# Mutating a minibinder against thiamine-phosphate synthase

The target is thiamine-phosphate synthase from an unclassified Candidatus Omnitrophota bacterium.

Target sequence: MLNGTSCSTWRLYVIVDAEAVRGRDLAWVAQQAALGGADVIQLRDKRASTRQLLEEARRVRDVTRQAGVPLIINDRVDLALAVDAEGVHLGHEDLPVPVAKRLLGPGKLVGRSTHSLEGALEAERAGAEYLAVGPIYPTPTKPEYGSVGLKLIARVRAQANRPVVCIGGIDHATLPAVLQAGAECVAVVRAVCAADDPAEAARTLKRLVLQSVRTNASRV

Starting binder sequence: DDDDDDDDSFTPEELIQMVIELQELMPYFKKEDMEEMEEEFMKAKTPKELKEVIEKLKEKAEEYKKKN

Co-folded model of the target and the binder:
Amino acid sequence: MLNGTSCSTWRLYVIVDAEAVRGRDLAWVAQQAALGGADVIQLRDKRASTRQLLEEARRVRDVTRQAGVPLIINDRVDLALAVDAEGVHLGHEDLPVPVAKRLLGPGKLVGRSTHSLEGALEAERAGAEYLAVGPIYPTPTKPEYGSVGLKLIARVRAQANRPVVCIGGIDHATLPAVLQAGAECVAVVRAVCAADDPAEAARTLKRLVLQSVRTNASRV
Amino acid sequence: DDDDDDDDSFTPEELIQMVIELQELMPYFKKEDMEEMEEEFMKAKTPKELKEVIEKLKEKAEEYKKKN
């Protein structure tokens, strides 16, 4: 119960998004991501009906529980309650963090999307367990937001006490710069979900993050 | 009264339905309304008080729908 719910230890956050899996089963992709070393899995399917999303969430929950990896539901506090997920991730138009925390009860994780230093500090003050910072690069997933750039990573990490999850346009090509900017945890979507071998893709990304964190901890 | 316990708790289904309703209202509110909603929600101590906050929010959302 305690392992996997401490977001300070997360390094690879995989968002299993129905529009990124290339028609493959969401639960299978989640299983592969976990096998490859994902520390946390978010389920995201913005086009599904509530019934479809509940069915998807139940199947993904079974996979993540078997793997010992926390499940985060995107946006929907009601579905997180319905499947007893470990938490939710909230964007700008979703419930406020304190309201979601009260509805979920103690021991659940609430993460918050943030796009500026002020927004990240506000989310922390509201009680978010982790702060998503992005989009670092332009991304098809949320094209209406401009990129916030690499400099925001260091600024948020210098002032926030909660874990930071960097997101937006992160894949094998962009990951080195994100890590160089100080990221210790990254969220990916297509880099894992659209890969021919999602487990191997996750394994490669996780290895790079772990190597970077060890190298930075050794610098004096 | 034998019904007092029902007013003091939500069944799991009642809680989930309340959350569904609350989430459906979010697109209709301005930032200031969200702050007020948060304050009223966090002051509510009982399920009855929470249901009352939700009904107020529904009324406010309907006002915004009519203005659009």

All structures and outcomes described here are computed, and none has been measured.

## Round 1: L22H and Q23H

Binder Leu22 rests against target Leu95, while binder Gln23 touches target Arg76 and Leu95 and hydrogen-bonds to Asp78 and the Val77 backbone. Can histidines take their places?

Predicted binding is greatly reduced, and the binder cannot be placed reliably. Rigid histidine rings may be unable to reproduce glutamine's hydrogen bonds or leucine's nonpolar surface. The starting sequence remains the working design.

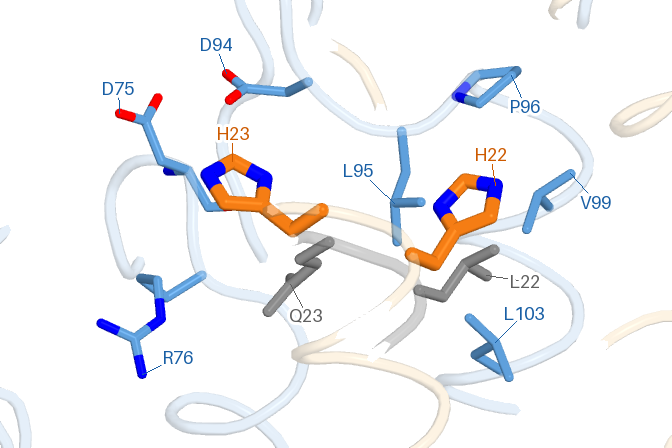
Q23H and L22H, laid onto the earlier pose near target Arg76 and Leu95, with old side chains gray, new ones orange and target residues blue. These views use one predicted model apiece and draw its polar contacts as dashes; only those that persist from model to model count as bonds in the text.

## Round 2: Q23F and K45I

What if the binder's hydrogen-bonding Gln23 becomes phenylalanine, and its loop residue Lys45, which grazes target Arg102, becomes isoleucine?

Computed binding goes down sharply, leaving no dependable pose. Phenylalanine's side chain cannot hydrogen-bond to target Asp78, so losing Gln23 is the likelier cause.

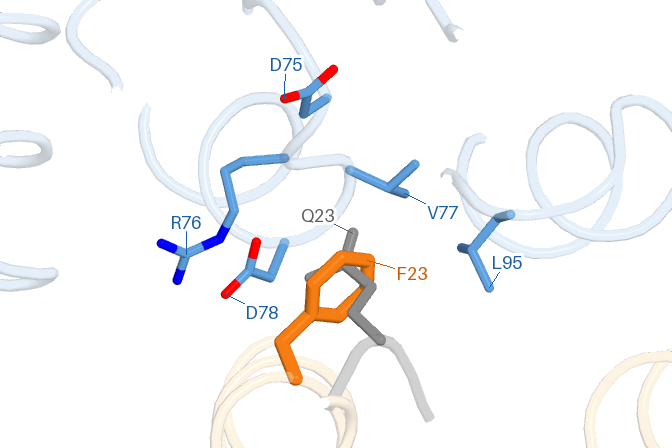
Q23F beside target Arg76, Val77, Asp78 and Leu95.

## Round 3: V19A and E38V

Val19, on the binder's first helix, contacts target Val77, Asp78 and Leu103. Glu38, on its second, lies against target Pro96, Pro98 and Val99. What happens when both shrink?

The pair is predicted to improve binding and enters the working design. Ala19 keeps target Val77 and Asp78, and Val38 keeps the prolines. Binder Met18 now reaches target Leu103 and binder Met26 reaches target Pro96, while binder Leu22 loosens from target Leu95. Alanine may let the helix settle differently, and valine may suit nonpolar proline rings better than a charged glutamate does. Either could be responsible.

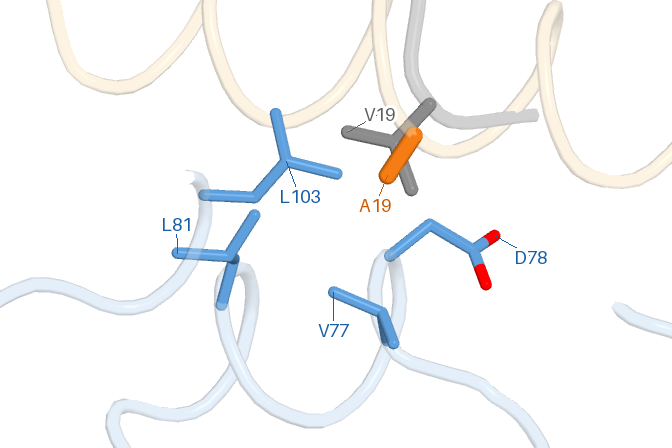
V19A among target Val77, Asp78, Leu81 and Leu103.

## Round 4: L22Y and V38W

Binder Leu22 now only brushes target Leu95, Val99 and Leu103, and binder Val38 covers target Pro96 and Pro98. How do aromatic rings fare here?

The predicted effect is strongly negative. Tyr22 meets target Leu95 and Val99, and Trp38 stays on the prolines, but binder Met26 and Met37 leave target Pro96, and binder Met42 leaves target Arg102. The rings may prop the surfaces apart.

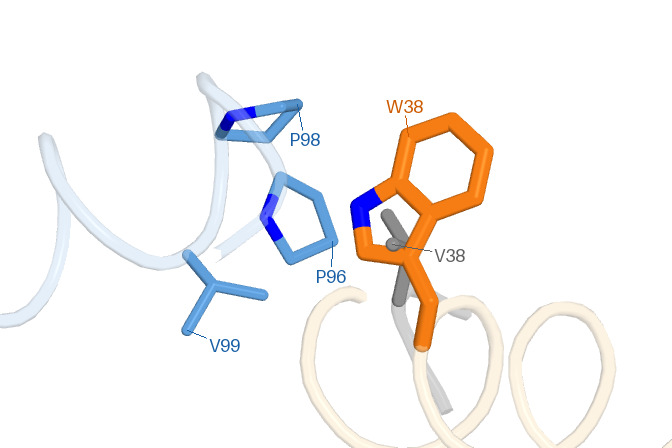
V38W beside target Pro96, Pro98 and Val99.

## Round 5: F41Q and A44Y

Binder Phe41 sits against target Val99, Arg102 and Leu103, and the backbones of binder Phe41 and Ala44 hydrogen-bond to that arginine. What do glutamine and tyrosine do in their places?

They are computed to be unfavorable. Neither holds a lasting contact, and the second helix rearranges, with binder Val38 moving from the target's prolines to its Val99. Phenylalanine's ring probably helps seat this helix, though the bulky tyrosine could also disturb it.

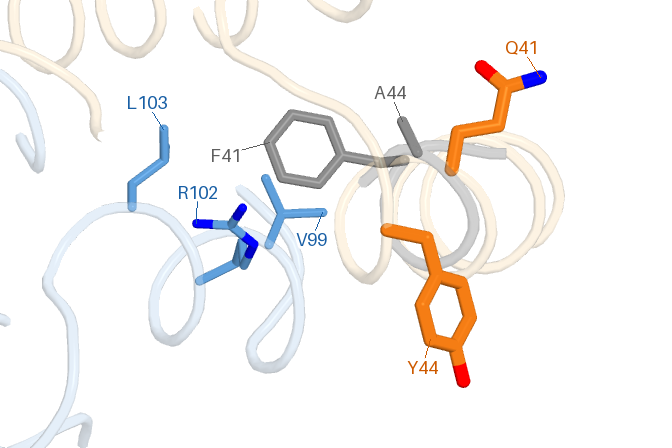
F41Q and A44Y near target Val99, Arg102 and Leu103.

## Round 6: L15R, I16V and M26I

On the binder's first helix, Leu15 touches target Leu103, Ile16 touches target Leu81 and Ala82, and Met26 spans target Leu95 and Pro96. What comes of changing all three?

Predicted binding is essentially unchanged, and the mutations are not kept. Arg15 lies along target Leu81 and hydrogen-bonds to the backbones of target Arg102 and Leu103. Val16 retains only target Leu81, and Ile26 only target Leu95. The gains and losses may cancel.

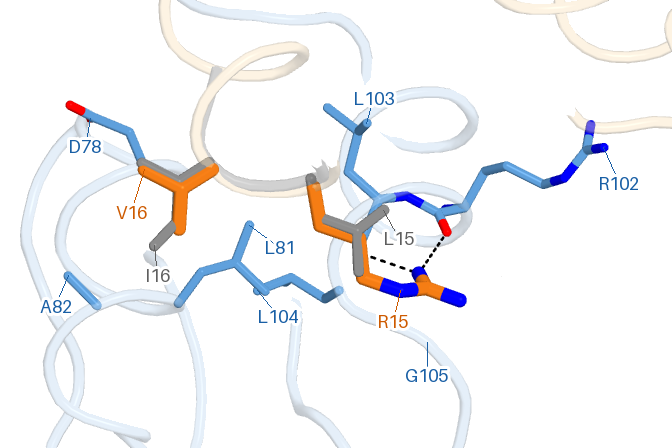
L15R and I16V with target Leu81, Ala82, Arg102 and Leu103.

## Round 7: I16L and L22Q

Binder Ile16 leans on target Leu81 and Ala82, and binder Leu22 skims target Leu95, Val99 and Leu103. What follows from reshaping one and making the other polar?

Computed binding goes down steeply. Leu16 trades both partners for target Asp78, and Gln22 contacts target Leu95. Leucine's different branching may fit poorly, and burying an amide among nonpolar groups is likely to be costly.

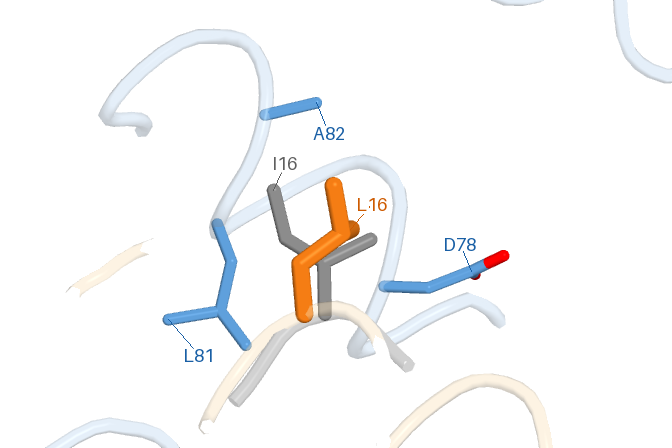
I16L near target Asp78, Leu81 and Ala82.

## Round 8: L15F and A19R

Binder Leu15 contacts target Leu103, and binder Ala19 faces target Val77 and Asp78. How does the target respond to phenylalanine and arginine?

The pair is predicted to impair binding severely, and no trustworthy pose emerges. Arginine could in principle pair with target Asp78, but position 19 probably lacks the room. Phe15 may add to the crowding.

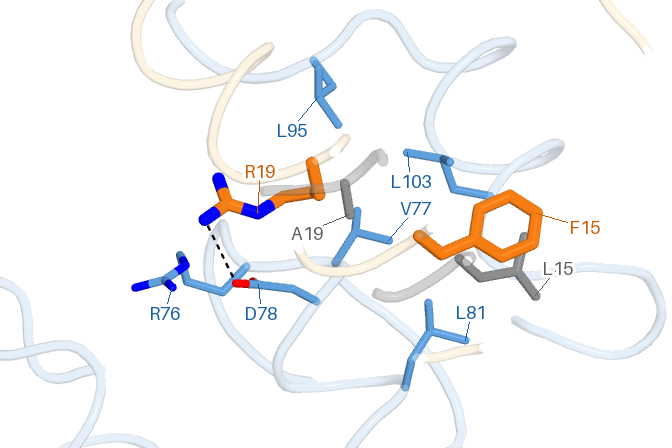
A19R and L15F with target Val77, Asp78, Leu81 and Leu103.

## Round 9: I16N, V38A and L50M

Binder Ile16 meets target Leu81 and Ala82, binder Val38 meets target Pro96 and Pro98, and Leu50, on the binder's third helix, meets target Arg102. What do asparagine, alanine and methionine bring?

Predicted binding is reduced. Asn16 turns to target Asp78, hydrogen-bonding to its backbone, Ala38 reaches only target Pro98, and Met50 stays on target Arg102. Binder Phe41 also loses target Leu103, and binder Met42 loses target Arg102. The new bond apparently cannot repay the lost nonpolar contact.

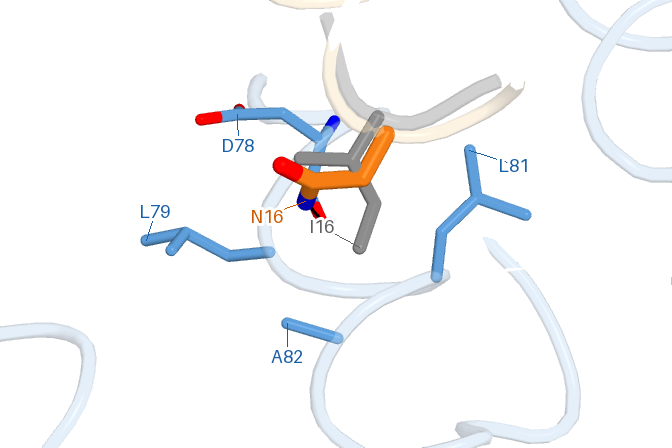
I16N beside target Asp78, Leu81 and Ala82.

## Round 10: L15K and K45E

Binder Leu15 lies on target Leu103, and binder Lys45 sits at the fringe of target Arg102. Does adding one charge and reversing another matter?

The predicted effect is neutral, so the working design stands. Lys15 shifts to target Leu81, and Glu45 still scarcely reaches the arginine. Opposite charges may offer little when they meet so loosely.

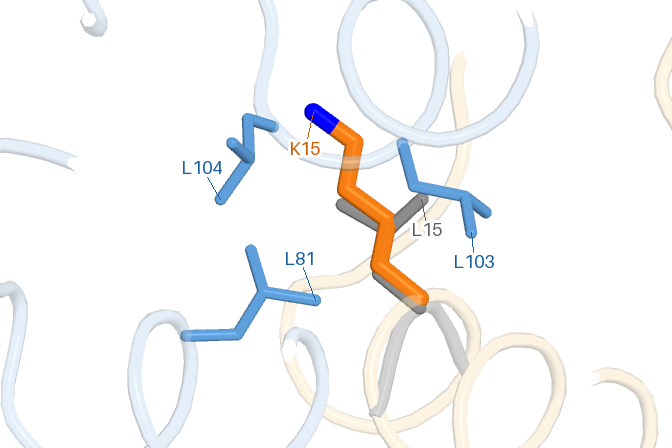
L15K near target Leu81 and Leu103.

## Round 11: V38T and L50Y

What if binder Val38, on target Pro96 and Pro98, and binder Leu50, on target Arg102, both give way to residues bearing a hydroxyl?

Computed binding stays about level, and neither is carried forward. Thr38 keeps only target Pro98, while Tyr50 both touches and hydrogen-bonds to target Arg102. Threonine's resemblance to valine in size may make it tolerable.

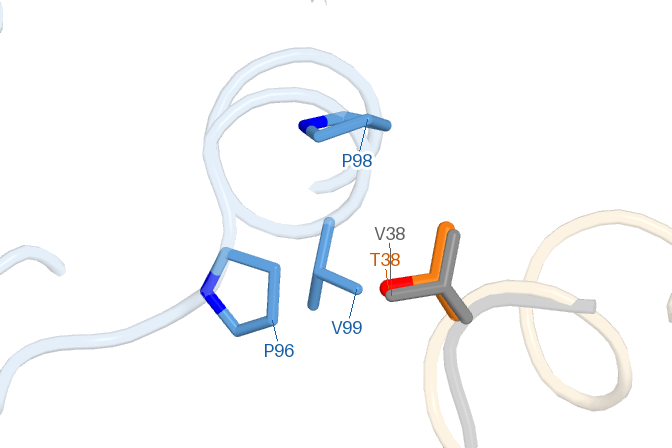
V38T with target Pro96, Pro98 and Val99.

## Round 12: M18I, A19L and M42Q

Binder Met18 touches target Leu103, binder Ala19 touches target Val77 and Asp78, and binder Met42 bridges target Pro98 and Arg102. What results from enlarging the alanine and replacing both methionines?

The combination is computed to be unfavorable. Leu19 adds target Leu81 and Leu103, but Ile18 and Gln42 make no consistent contact, and binder Ile16 loses target Leu81. Leucine may gain its contacts at its neighbors' expense, and the missing methionines could matter too.

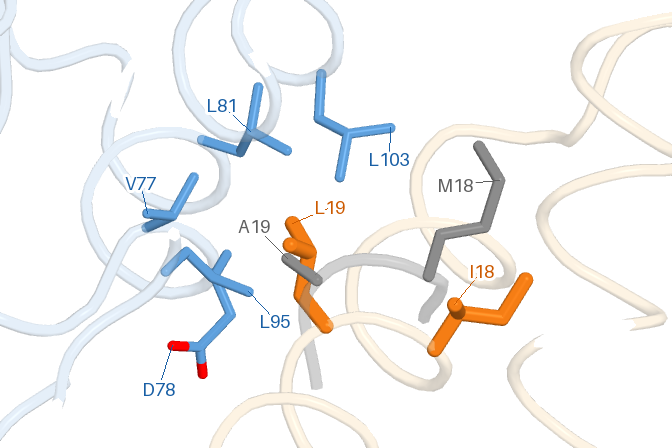
A19L and M18I among target Val77, Asp78, Leu81 and Leu103.

## Round 13: M34K, E40L and L50T

In the working design, binder Met34 and Glu40 have no stable partner on the target, and binder Leu50 rests on target Arg102. What happens with lysine, leucine and threonine?

Computed binding goes up, and all three join the working design. Lys34 hydrogen-bonds to the backbone of target His92, Thr50 hydrogen-bonds to target Arg102, and Leu40 remains unengaged. Polar contacts around the nonpolar center plausibly help, though no single mutation can be credited.

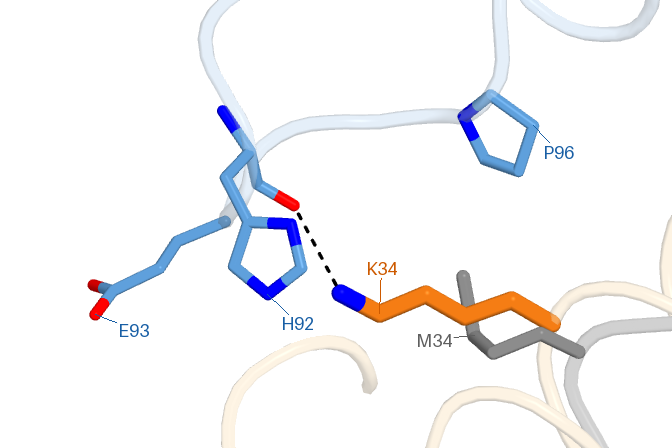
M34K near target His92, Glu93 and Pro96.

## Round 14: P12L and L15K

Binder Pro12 makes no regular contact, and binder Leu15 touches target Leu103. What do leucine and lysine do at this end of the first helix?

Predicted binding is about the same, and the pair is set aside. Leu12 reaches target Leu81, while Lys15 only skims target Leu81 and Leu103. One nonpolar contact may simply replace another.

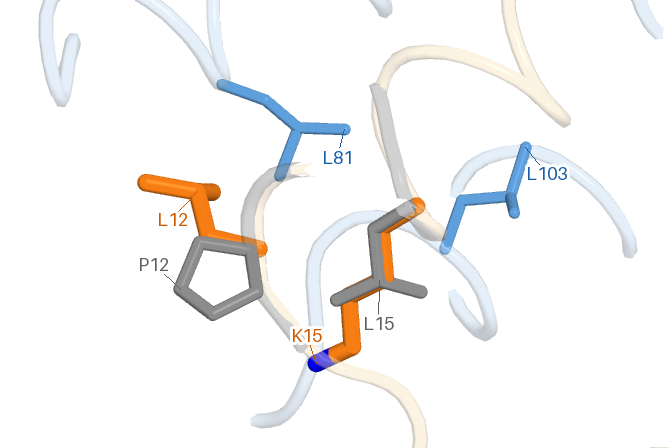
L15K and P12L beside target Leu81 and Leu103.

## Round 15: I16K and V38F

Can lysine stand in for binder Ile16 on target Leu81 and Ala82, and phenylalanine for binder Val38 on target Pro96 and Pro98?

The change is computed to be highly unfavorable. Lys16 keeps only target Ala82, Phe38 keeps only target Pro98, and binder Met42 loses target Pro98 and Arg102. A charge probably suits the Leu81 patch poorly, and the ring may displace its neighbors, as tryptophan seemed to.

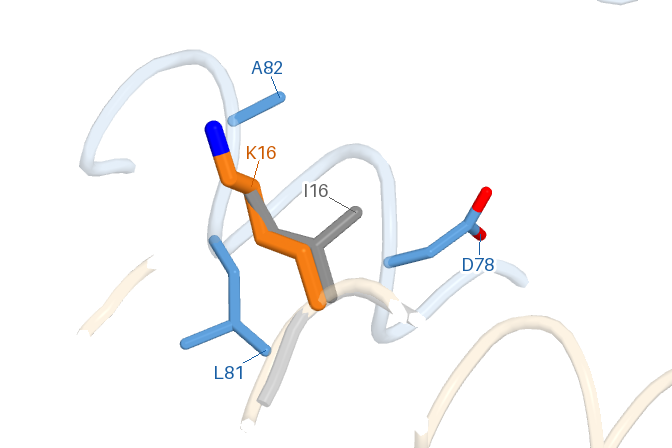
I16K with target Asp78, Leu81 and Ala82.

## Round 16: L15K, M18V and E62A

Binder Leu15 and Met18 share target Leu103, while Glu62, on the binder's third helix, has no fixed target partner. How do lysine, valine and alanine compare?

Computed binding hardly moves, and the working design is retained. Val18 still reaches target Leu103, while Lys15 makes only glancing contact. Binder Thr50 loses its hydrogen bond to target Arg102, which suggests that this bond contributes little.

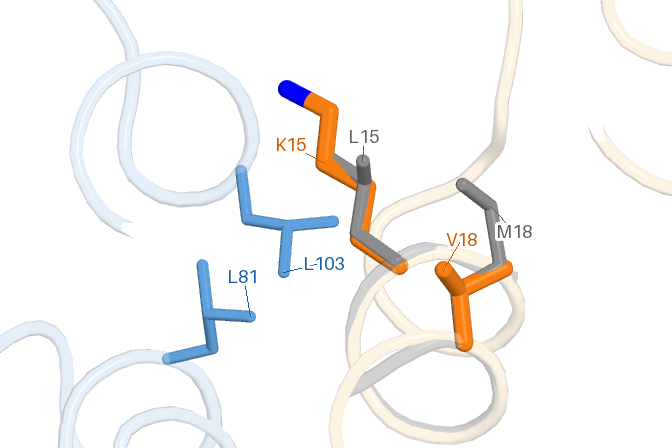
L15K and M18V near target Leu81 and Leu103.

## Round 17: I16V, M18W and K34F

Binder Ile16 contacts target Leu81 and Ala82, binder Met18 contacts target Leu103, and binder Lys34 bonds to the backbone of target His92. What do a valine and two aromatics do?

They are predicted to impair binding greatly. Val16 keeps only target Leu81, Trp18 hardly meets target Leu103, and Phe34 loses the hydrogen bond without finding another partner. Since I16V was tolerated in round 6, the aromatics are the likelier cause, although Arg15 may have compensated there.

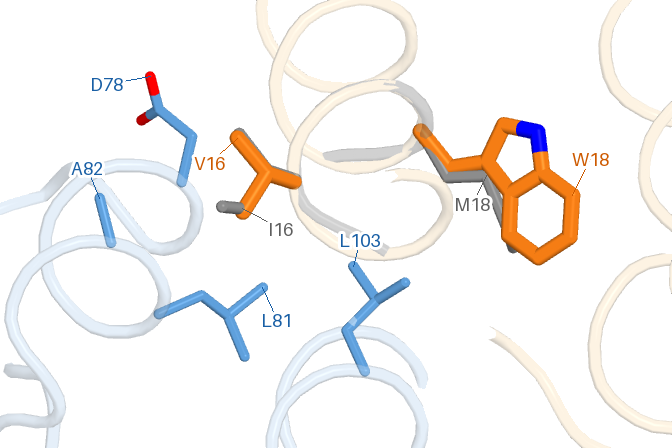
I16V and M18W with target Leu81, Ala82 and Leu103.

## The final design: V19A, M34K, E38V, E40L and L50T

The best design overall comes from round 13 and includes the mutations of round 3. Its predicted binding is improved over the start, and its interface is modelled with confidence.

Final binder sequence: DDDDDDDDSFTPEELIQMAIELQELMPYFKKEDKEEMVELFMKAKTPKETKEVIEKLKEKAEEYKKKN

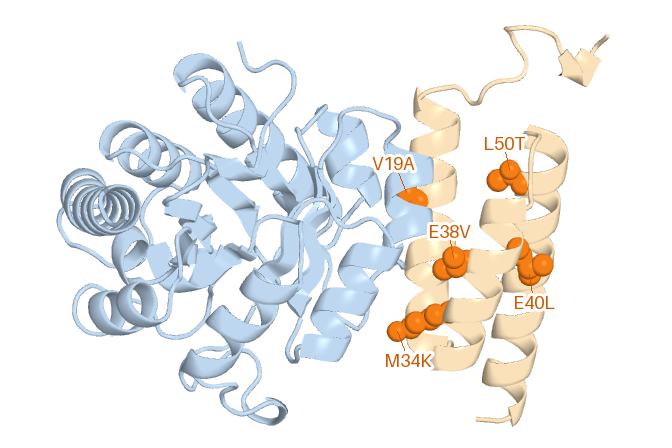
The whole final complex, with the target pale blue, the binder pale orange and side chains that differ from the start as orange spheres.

## What this target wants from a binder

Because the mutations came in groups, preferences at single positions are inferences. On the binder's first helix, the predictions favor isoleucine at 16 against target Leu81 and Ala82, a small residue at 19 against target Val77 and Asp78, and glutamine at 23 to hydrogen-bond with that same pair. They also favor keeping binder Leu22: its contacts are light, yet every variant replacing it fares far worse.

On the second helix, the predictions favor a compact, valine-sized residue at 38 over target Pro96 and Pro98, and phenylalanine at 41 against target Val99 and Arg102. Binder Met26, Met37 and Met42 fill in around the prolines. At the rim, lysine at 34 can reach the backbone of target His92, while binder position 15 accepts a positive charge and position 50 accepts a polar side chain.

The predictions weigh against long side chains at binder position 19, aromatics at 38, polar or charged residues at 16, and the loss of Gln23 or Phe41. Throughout, they favor a side chain that lets its neighbors stay seated over a larger one that gains contacts by displacing them.